# Edits to a minibinder against a Microscilla marina protein

The target was the STAS/SEC14 domain-containing protein from Microscilla marina.

Target sequence: MPPPVFGVFTGKNKHLISLQQPSNYSLLFHYLLITIMELYQNKFVKITYDQEARICIGNWTEETSTATADDFKEWNQRLVEKIEQYKPMGFLANTLNYKFIITPDLQEWSATNVFGRFAKAGVIRIALTVPEDFYSQVALEQFVDEYEGRRIKNRYFSDLGEAKTWLTSLH

Starting binder sequence: SRLERLEEKREKAKKLYEILYEEAQSSDGGDGSPRKVLQYLVFYPFYWFALEAAIYELAEEEEEEKKKKKKK

A model of the two together, with the target as the first chain:
Amino acid sequence: MPPPVFGVFTGKNKHLISLQQPSNYSLLFHYLLITIMELYQNKFVKITYDQEARICIGNWTEETSTATADDFKEWNQRLVEKIEQYKPMGFLANTLNYKFIITPDLQEWSATNVFGRFAKAGVIRIALTVPEDFYSQVALEQFVDEYEGRRIKNRYFSDLGEAKTWLTSLH
Amino acid sequence: SRLERLEEKREKAKKLYEILYEEAQSSDGGDGSPRKVLQYLVFYPFYWFALEAAIYELAEEEEEEKKKKKKK
Repeated sequence: MPPPVFGVFTGKNKHLISLQQPSNYSLLFHYLLITIMELYQNKFVKITYDQEARICIGNWTEETSTATADDFKEWNQRLVEKIEQYKPMGFLANTLNYKFIITPDLQEWSATNVFGRFAKAGVIRIALTVPEDFYSQVALEQFVDEYEGRRIKNRYFSDLGEAKTWLTSLH
Repeated sequence: SRLERLEEKREKAKKLYEILYEEAQSSDGGDGSPRKVLQYLVFYPFYWFALEAAIYELAEEEEEEKKKKKKK
């Protein structure tokens, strides 16, 4: 591990930092870490916020295969609280490892208690990363609502980078 | 009519999800073929989410237009 760089990272001596390239890389890496905030984590999900892009990101884990209905409600309640607090422009659901199968009753619960609140908080784009097999199935079925001018747009992706690019692009 | 069409799509999506859910439960003890059905059950609710968001927006527009007519 490289030693910490003292005094130089107060942000007051940027010219001295640029003269010593290895310390600049450590500063830049630290800056990048600071712009990504962890908002919540348990064994099922990590919720982060990219302040620069204004994107809230949910990363679900394979442990979701062991989750209960109460776990599902818990992580969605935490998620919607963070969406209301930070009012992101976009939400990225990384569900590549997501294994939880909701019951029809839980699906209705989430529609009532979660997704309408995304719209009210000002979310305008939602991207979902899904396994390639499922993506190939839904690409032709990506939601194209008859209601033109819809404020919230949703899309499926099989690649995380493409999802992030779409979330940050202008219309 | 746009709101009614979206509400009809919502009901169809609900019925489809219920059918898929019942199929997945009956095949959980089987071989690997139920995995695709299970993947659909994980990800299909996000199509329903998009419908709910659209319904919410149209309902808000209708309510605002009714208020405008009453302010006359």

All structures and binding effects described here were predicted by computation, and none was measured.

1. With binder edits Y17F and K36Y, the modelled complex seemed about as tightly bound as before. Removing the hydroxyl cost position 17 its hydrogen bond to the backbone of target I102 and its packing on that residue, but the ring still lay against target P104. Position 36 had no lasting target contact in either form. The hydroxyl therefore appeared dispensable here. The starting design remained the template, meaning the best design so far, from which the next candidate was made.

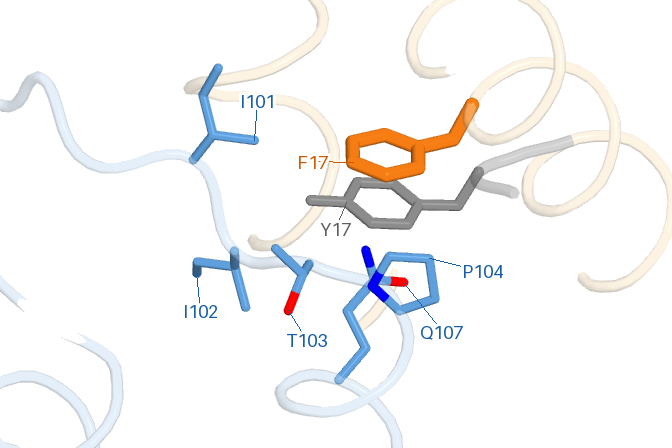
Y17F is shown with target I101, I102, T103, P104 and Q107, with the old side chain in gray, the new one in orange and target residues in blue. The close-ups each come from a single predicted structure, whose polar contacts are dashed; the description keeps to bonds found in a majority of the models.

2. Y44D was predicted to weaken the interface. Binder Y44 had only grazed target F134, yet the aspartate candidate could not be placed reliably on the target. So light a contact hardly explained the loss, although a charge near a hydrophobic surface may have been costly.

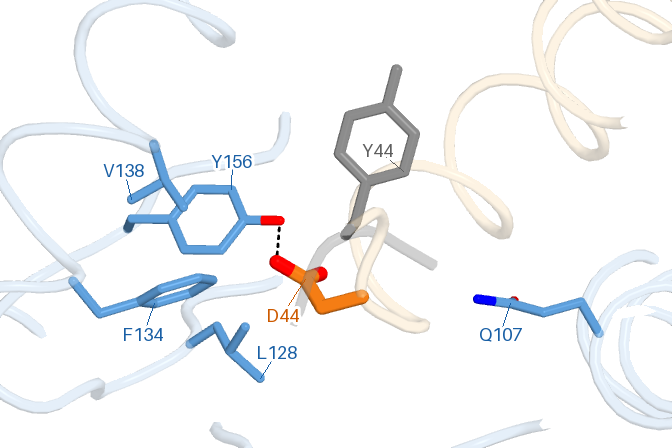
Y44D is shown with target Q107, L128, F134, V138 and Y156.

3. Computed binding strength for the candidate carrying F46L and W48H was lower than for the template. Binder F46 had rested on target L128, and binder W48 on target Q107, whereas the candidate had no dependable bound arrangement. Smaller side chains may have covered these surfaces less well, but neither edit was tested alone.

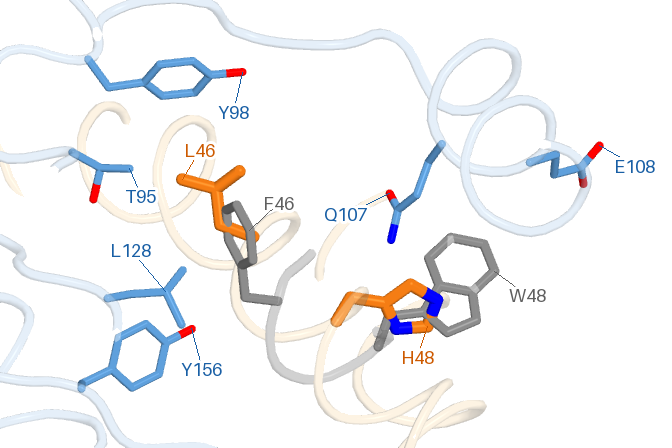
F46L and W48H are shown with target T95, Y98, Q107, E108, L128 and Y156.

4. L38I gave a candidate expected to roughly match the template as a binder. Leucine and isoleucine each brushed target I101, consistent with an exchange of similar side chains at the interface edge. None of the edits so far was retained.

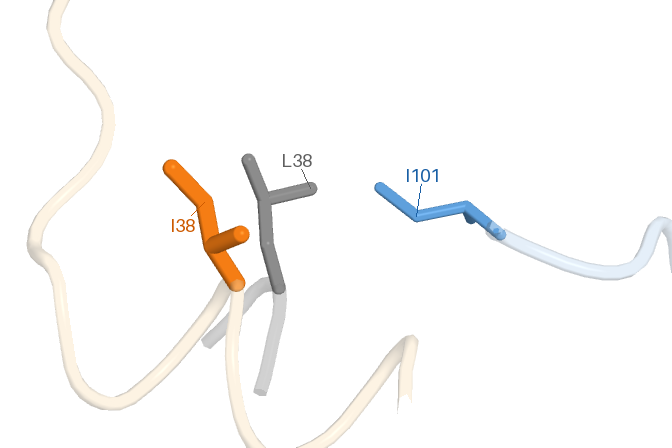
L38I is shown beside target I101.

5. In the P45Y candidate, predicted recognition of the target improved over the template. Proline had packed only against target I102. Tyrosine kept that contact, reached target F72, Q107, S110 and F115, and hydrogen-bonded to S110. The ring probably filled a partly aromatic pocket that also offered its hydroxyl a partner. Removing proline from the second helix may have contributed too, and the binder shifted on the target. This candidate became the template.

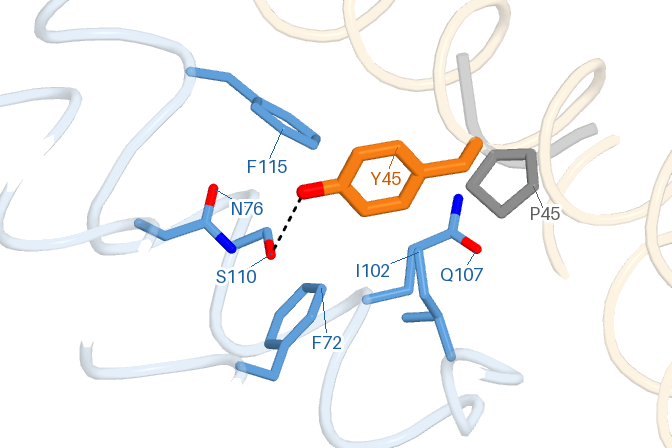
P45Y is shown with target F72, N76, I102, Q107, S110 and F115.

6. With E57Y and K72N, the modelled complex seemed more tightly bound. Binder E57 had lain against target R150 and R151, hydrogen-bonding to the R151 backbone. Tyrosine still touched R151, but also packed against target A119 and bonded to its backbone instead. Binder position 72 made no persistent target contact before or after, so E57Y was the likelier cause, though it was not isolated. Both edits were carried forward.

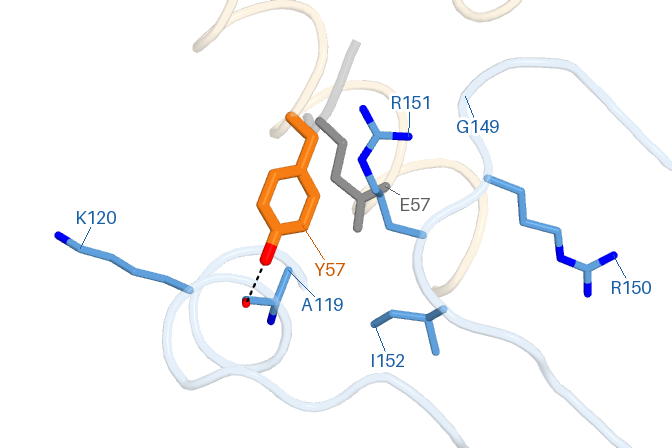
E57Y is shown with target A119, K120, G149, R150, R151 and I152.

7. Together, L51Y and Y57F were predicted to weaken the interface, and they were discarded. Position 51 stayed against target Y147 but lost a backbone hydrogen bond to it. Binder F57 kept its packing on target A119 and R151 but lacked the hydroxyl needed to bond to the A119 backbone. Either missing bond could have accounted for the decline.

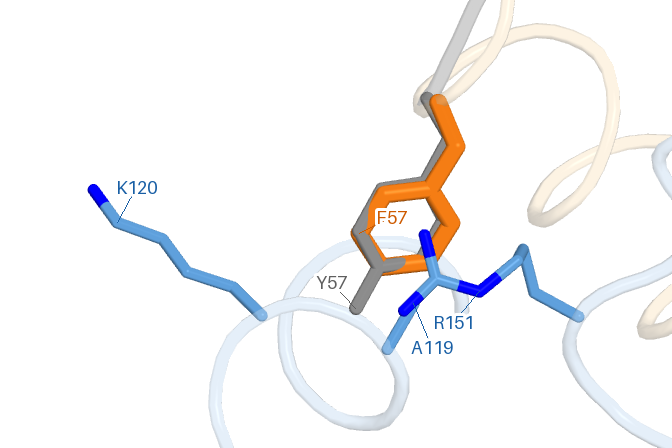
Y57F is shown with target A119, K120 and R151.

8. Predicted binding strength for the R2K and Y45V candidate fell below that of the template. Valine retained target I102 and Q107 but no longer reached F72, S110 or F115, giving up much of what tyrosine had added. Lysine lost the packing and salt bridge that binder R2 had made with target E148. Both edits may have contributed, and neither was kept.

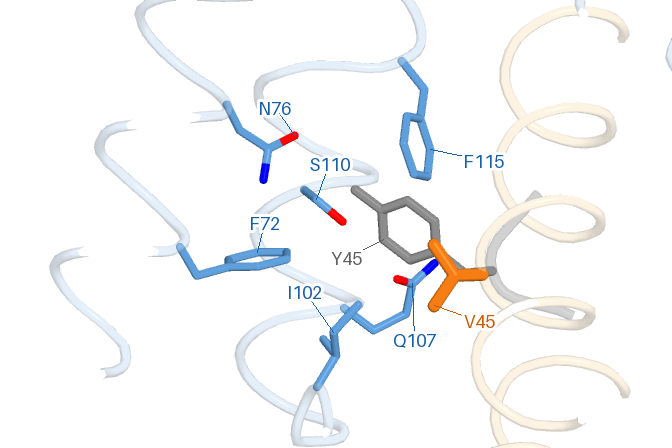
Y45V is shown with target F72, N76, I102, Q107, S110 and F115.

9. Y17R with Y21E left the template by far the better predicted binder. The two binder tyrosines had together covered target I101 to P104 and Q107, with Y17 bonded to the I102 backbone. Their replacement yielded no trustworthy placement on the target. Flexible, charged side chains probably suited this largely nonpolar patch poorly, although their separate effects were unknown.

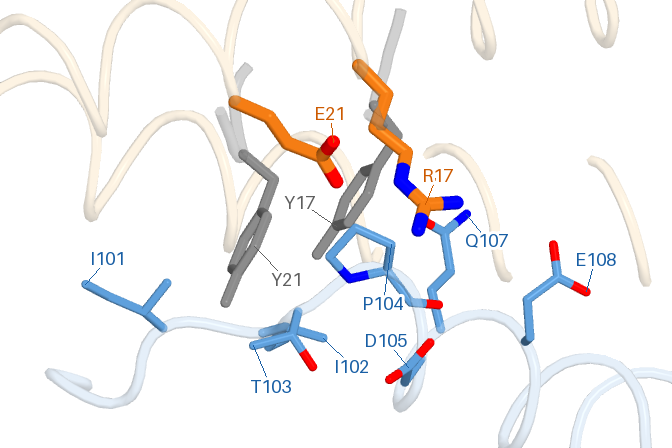
Y17R and Y21E are shown with target I101 to D105, Q107 and E108.

10. In the L58Q candidate, computed recognition was about equal to that of the template, which was retained. Neither leucine nor glutamine held a consistent contact with the target, which probably explained the tolerance for a polar residue.

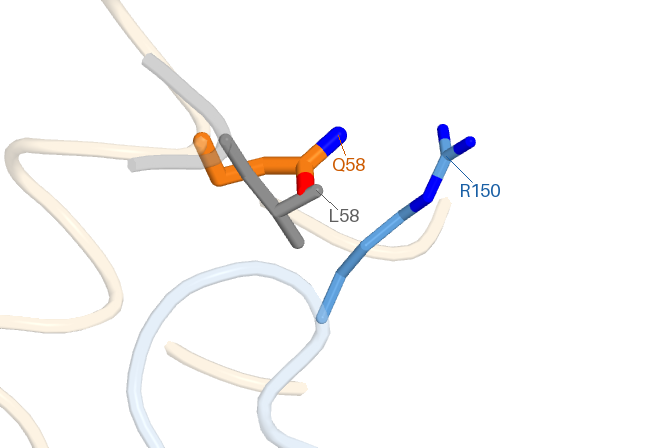
L58Q is shown with target R150, the old binder being overlaid on the new pose.

11. With L6R, the modelled complex seemed more loosely bound, and the edit was dropped. Leucine had packed against target Y147, whereas arginine formed a salt bridge with target D145. The bridge from binder R2 to target E148 also disappeared. The new charge pair apparently did not repay the losses, perhaps because such pairs must compete with water.

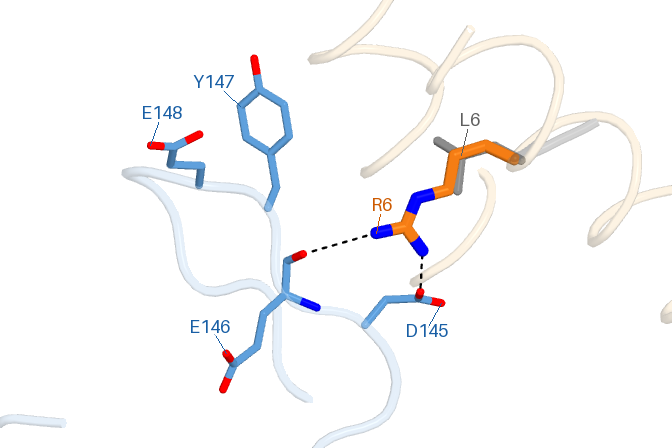
L6R is shown with target D145, E146, Y147 and E148.

12. Y17N was predicted to weaken the interface and was not adopted. Asparagine touched and hydrogen-bonded to target Q107, but gave up the contacts with target I102 and P104. Since phenylalanine had been tolerated in the first candidate, the ring seemed more valuable here than the ability to form a hydrogen bond.

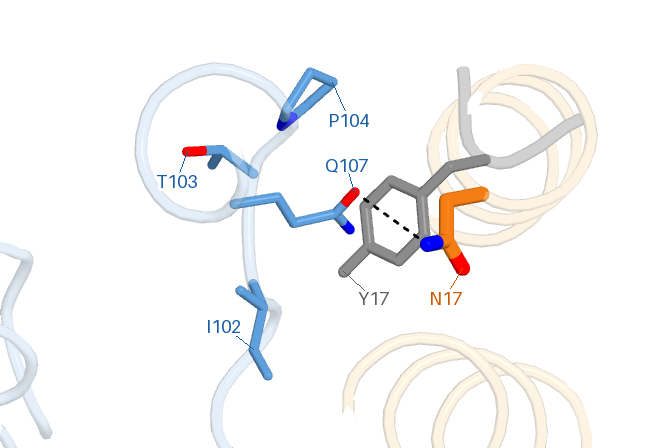
Y17N is shown with target I102, T103, P104 and Q107.

13. Computed binding strength for the E18W candidate was roughly level with the template, which stayed in place. Glutamate and tryptophan both leaned on target P104, and the larger side chain found no additional partner.

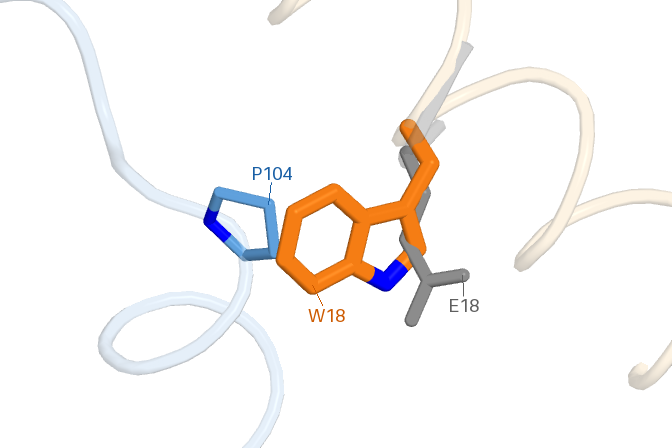
E18W is shown beside target P104.

14. F49M with A53I gave a candidate expected to outperform the template as a binder by a wide margin. Methionine preserved the contacts with target F115, F118 and I126, but not I152. At position 53, alanine had met only target I152, while isoleucine also reached F118 and A119. A flexible side chain and a bulkier neighbour one helical turn away plausibly fitted this hydrophobic surface more closely. Neither edit could be credited alone, and both entered the template.

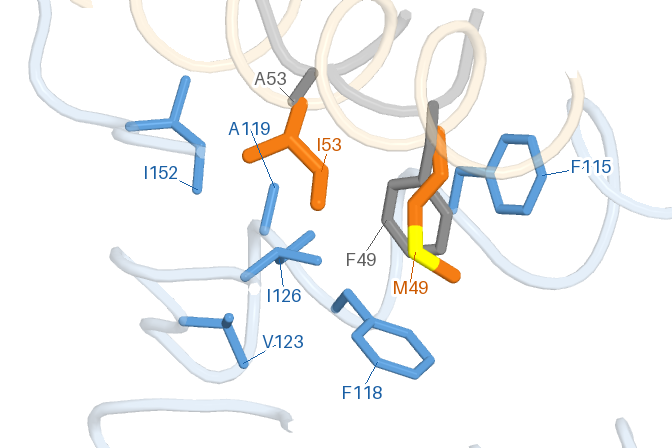
F49M and A53I are shown with target F115, F118, A119, V123, I126 and I152.

15. In the R2I candidate, predicted recognition was far poorer than in the template, and the edit was rejected. Both side chains packed against target Y147. Elsewhere, binder Y40 lost contact with target V138, and binder E61 gained a salt bridge with target R151. These changes did not explain so large a loss, though arginine may have suited the acidic target loop around Y147.

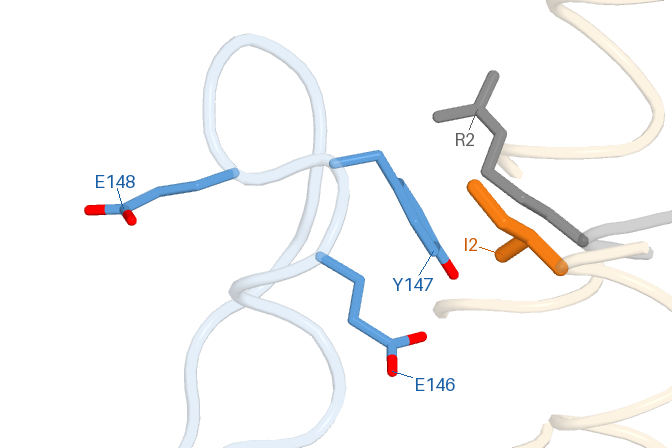
R2I is shown with target E146, Y147 and E148.

16. With Q39R, the modelled complex seemed about as tightly bound, leaving the template unchanged. Arginine maintained glutamine's packing on target P131 and F134 and added hydrogen bonds to the backbone of target T95 and Y98. It also approached the positive charge of target K99, which might have offset some benefit.

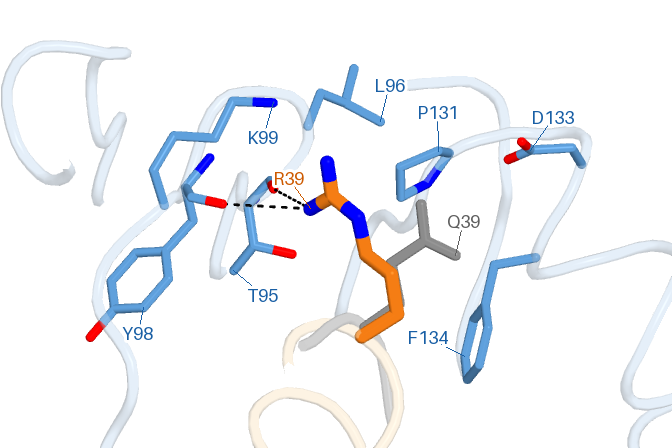
Q39R is shown with target T95, L96, Y98, K99, P131, D133 and F134.

17. L38N combined with Q39R was predicted to leave interface strength essentially intact, and neither edit was kept. Asparagine held on to target I101 but lost leucine's contact with K99. Binder R39 repeated its packing and backbone bonds and made a further hydrogen bond to target T95, now without the close approach to K99. Repulsion alone thus seemed an incomplete explanation of the previous result, unless L38N masked a gain.

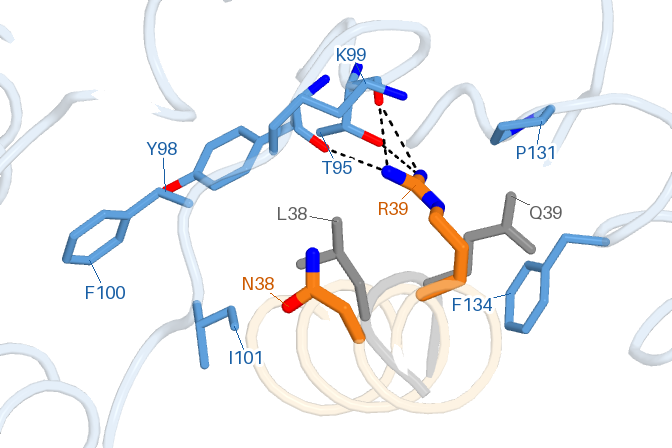
Q39R and L38N are shown with target T95, Y98, K99, F100, I101, P131 and F134.

The best design overall was candidate 14, which carried P45Y, F49M, A53I, E57Y and K72N. Its interface was modelled with confidence, and it was predicted to bind far better than the starting design.

Final binder sequence: SRLERLEEKREKAKKLYEILYEEAQSSDGGDGSPRKVLQYLVFYYFYWMALEIAIYYLAEEEEEEKKKKKKN

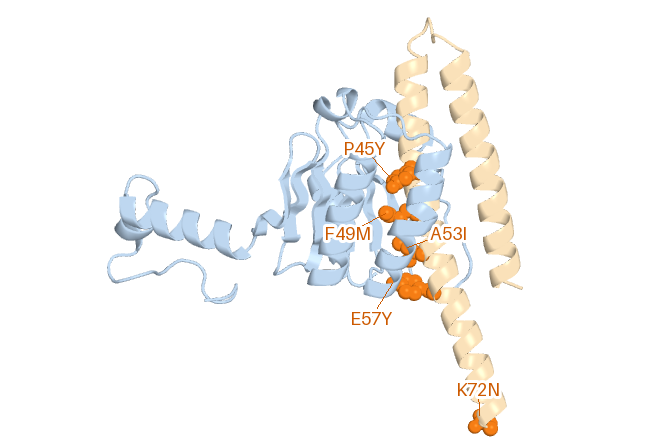
The final complex is shown with the target in pale blue, the binder in pale orange and the side chains that differ from the start as orange spheres.

The predictions favored a binder whose second helix fitted closely against the target's hydrophobic surface. Tyrosine suited binder position 45, reaching target F72 and F115 while bonding to S110. The nonpolar binder pair M49 and I53 suited the surface around target F118, and tyrosine at binder position 57 offered a hydroxyl to the target backbone at A119. On the first helix, the predictions favored an aromatic ring at 17, probably another at 21, leucine over arginine at 6, and arginine at 2.

They argued against shrinking binder positions 17 or 45, placing aspartate at 44, charging 17 and 21 together, or introducing the pairs F46L with W48H and L51Y with Y57F. Binder positions 18, 36, 38, 39 and 58 tolerated the edits tried without evident gain. Overall, the predicted improvements came with broader packing, while new hydrogen bonds or salt bridges without it brought no advantage.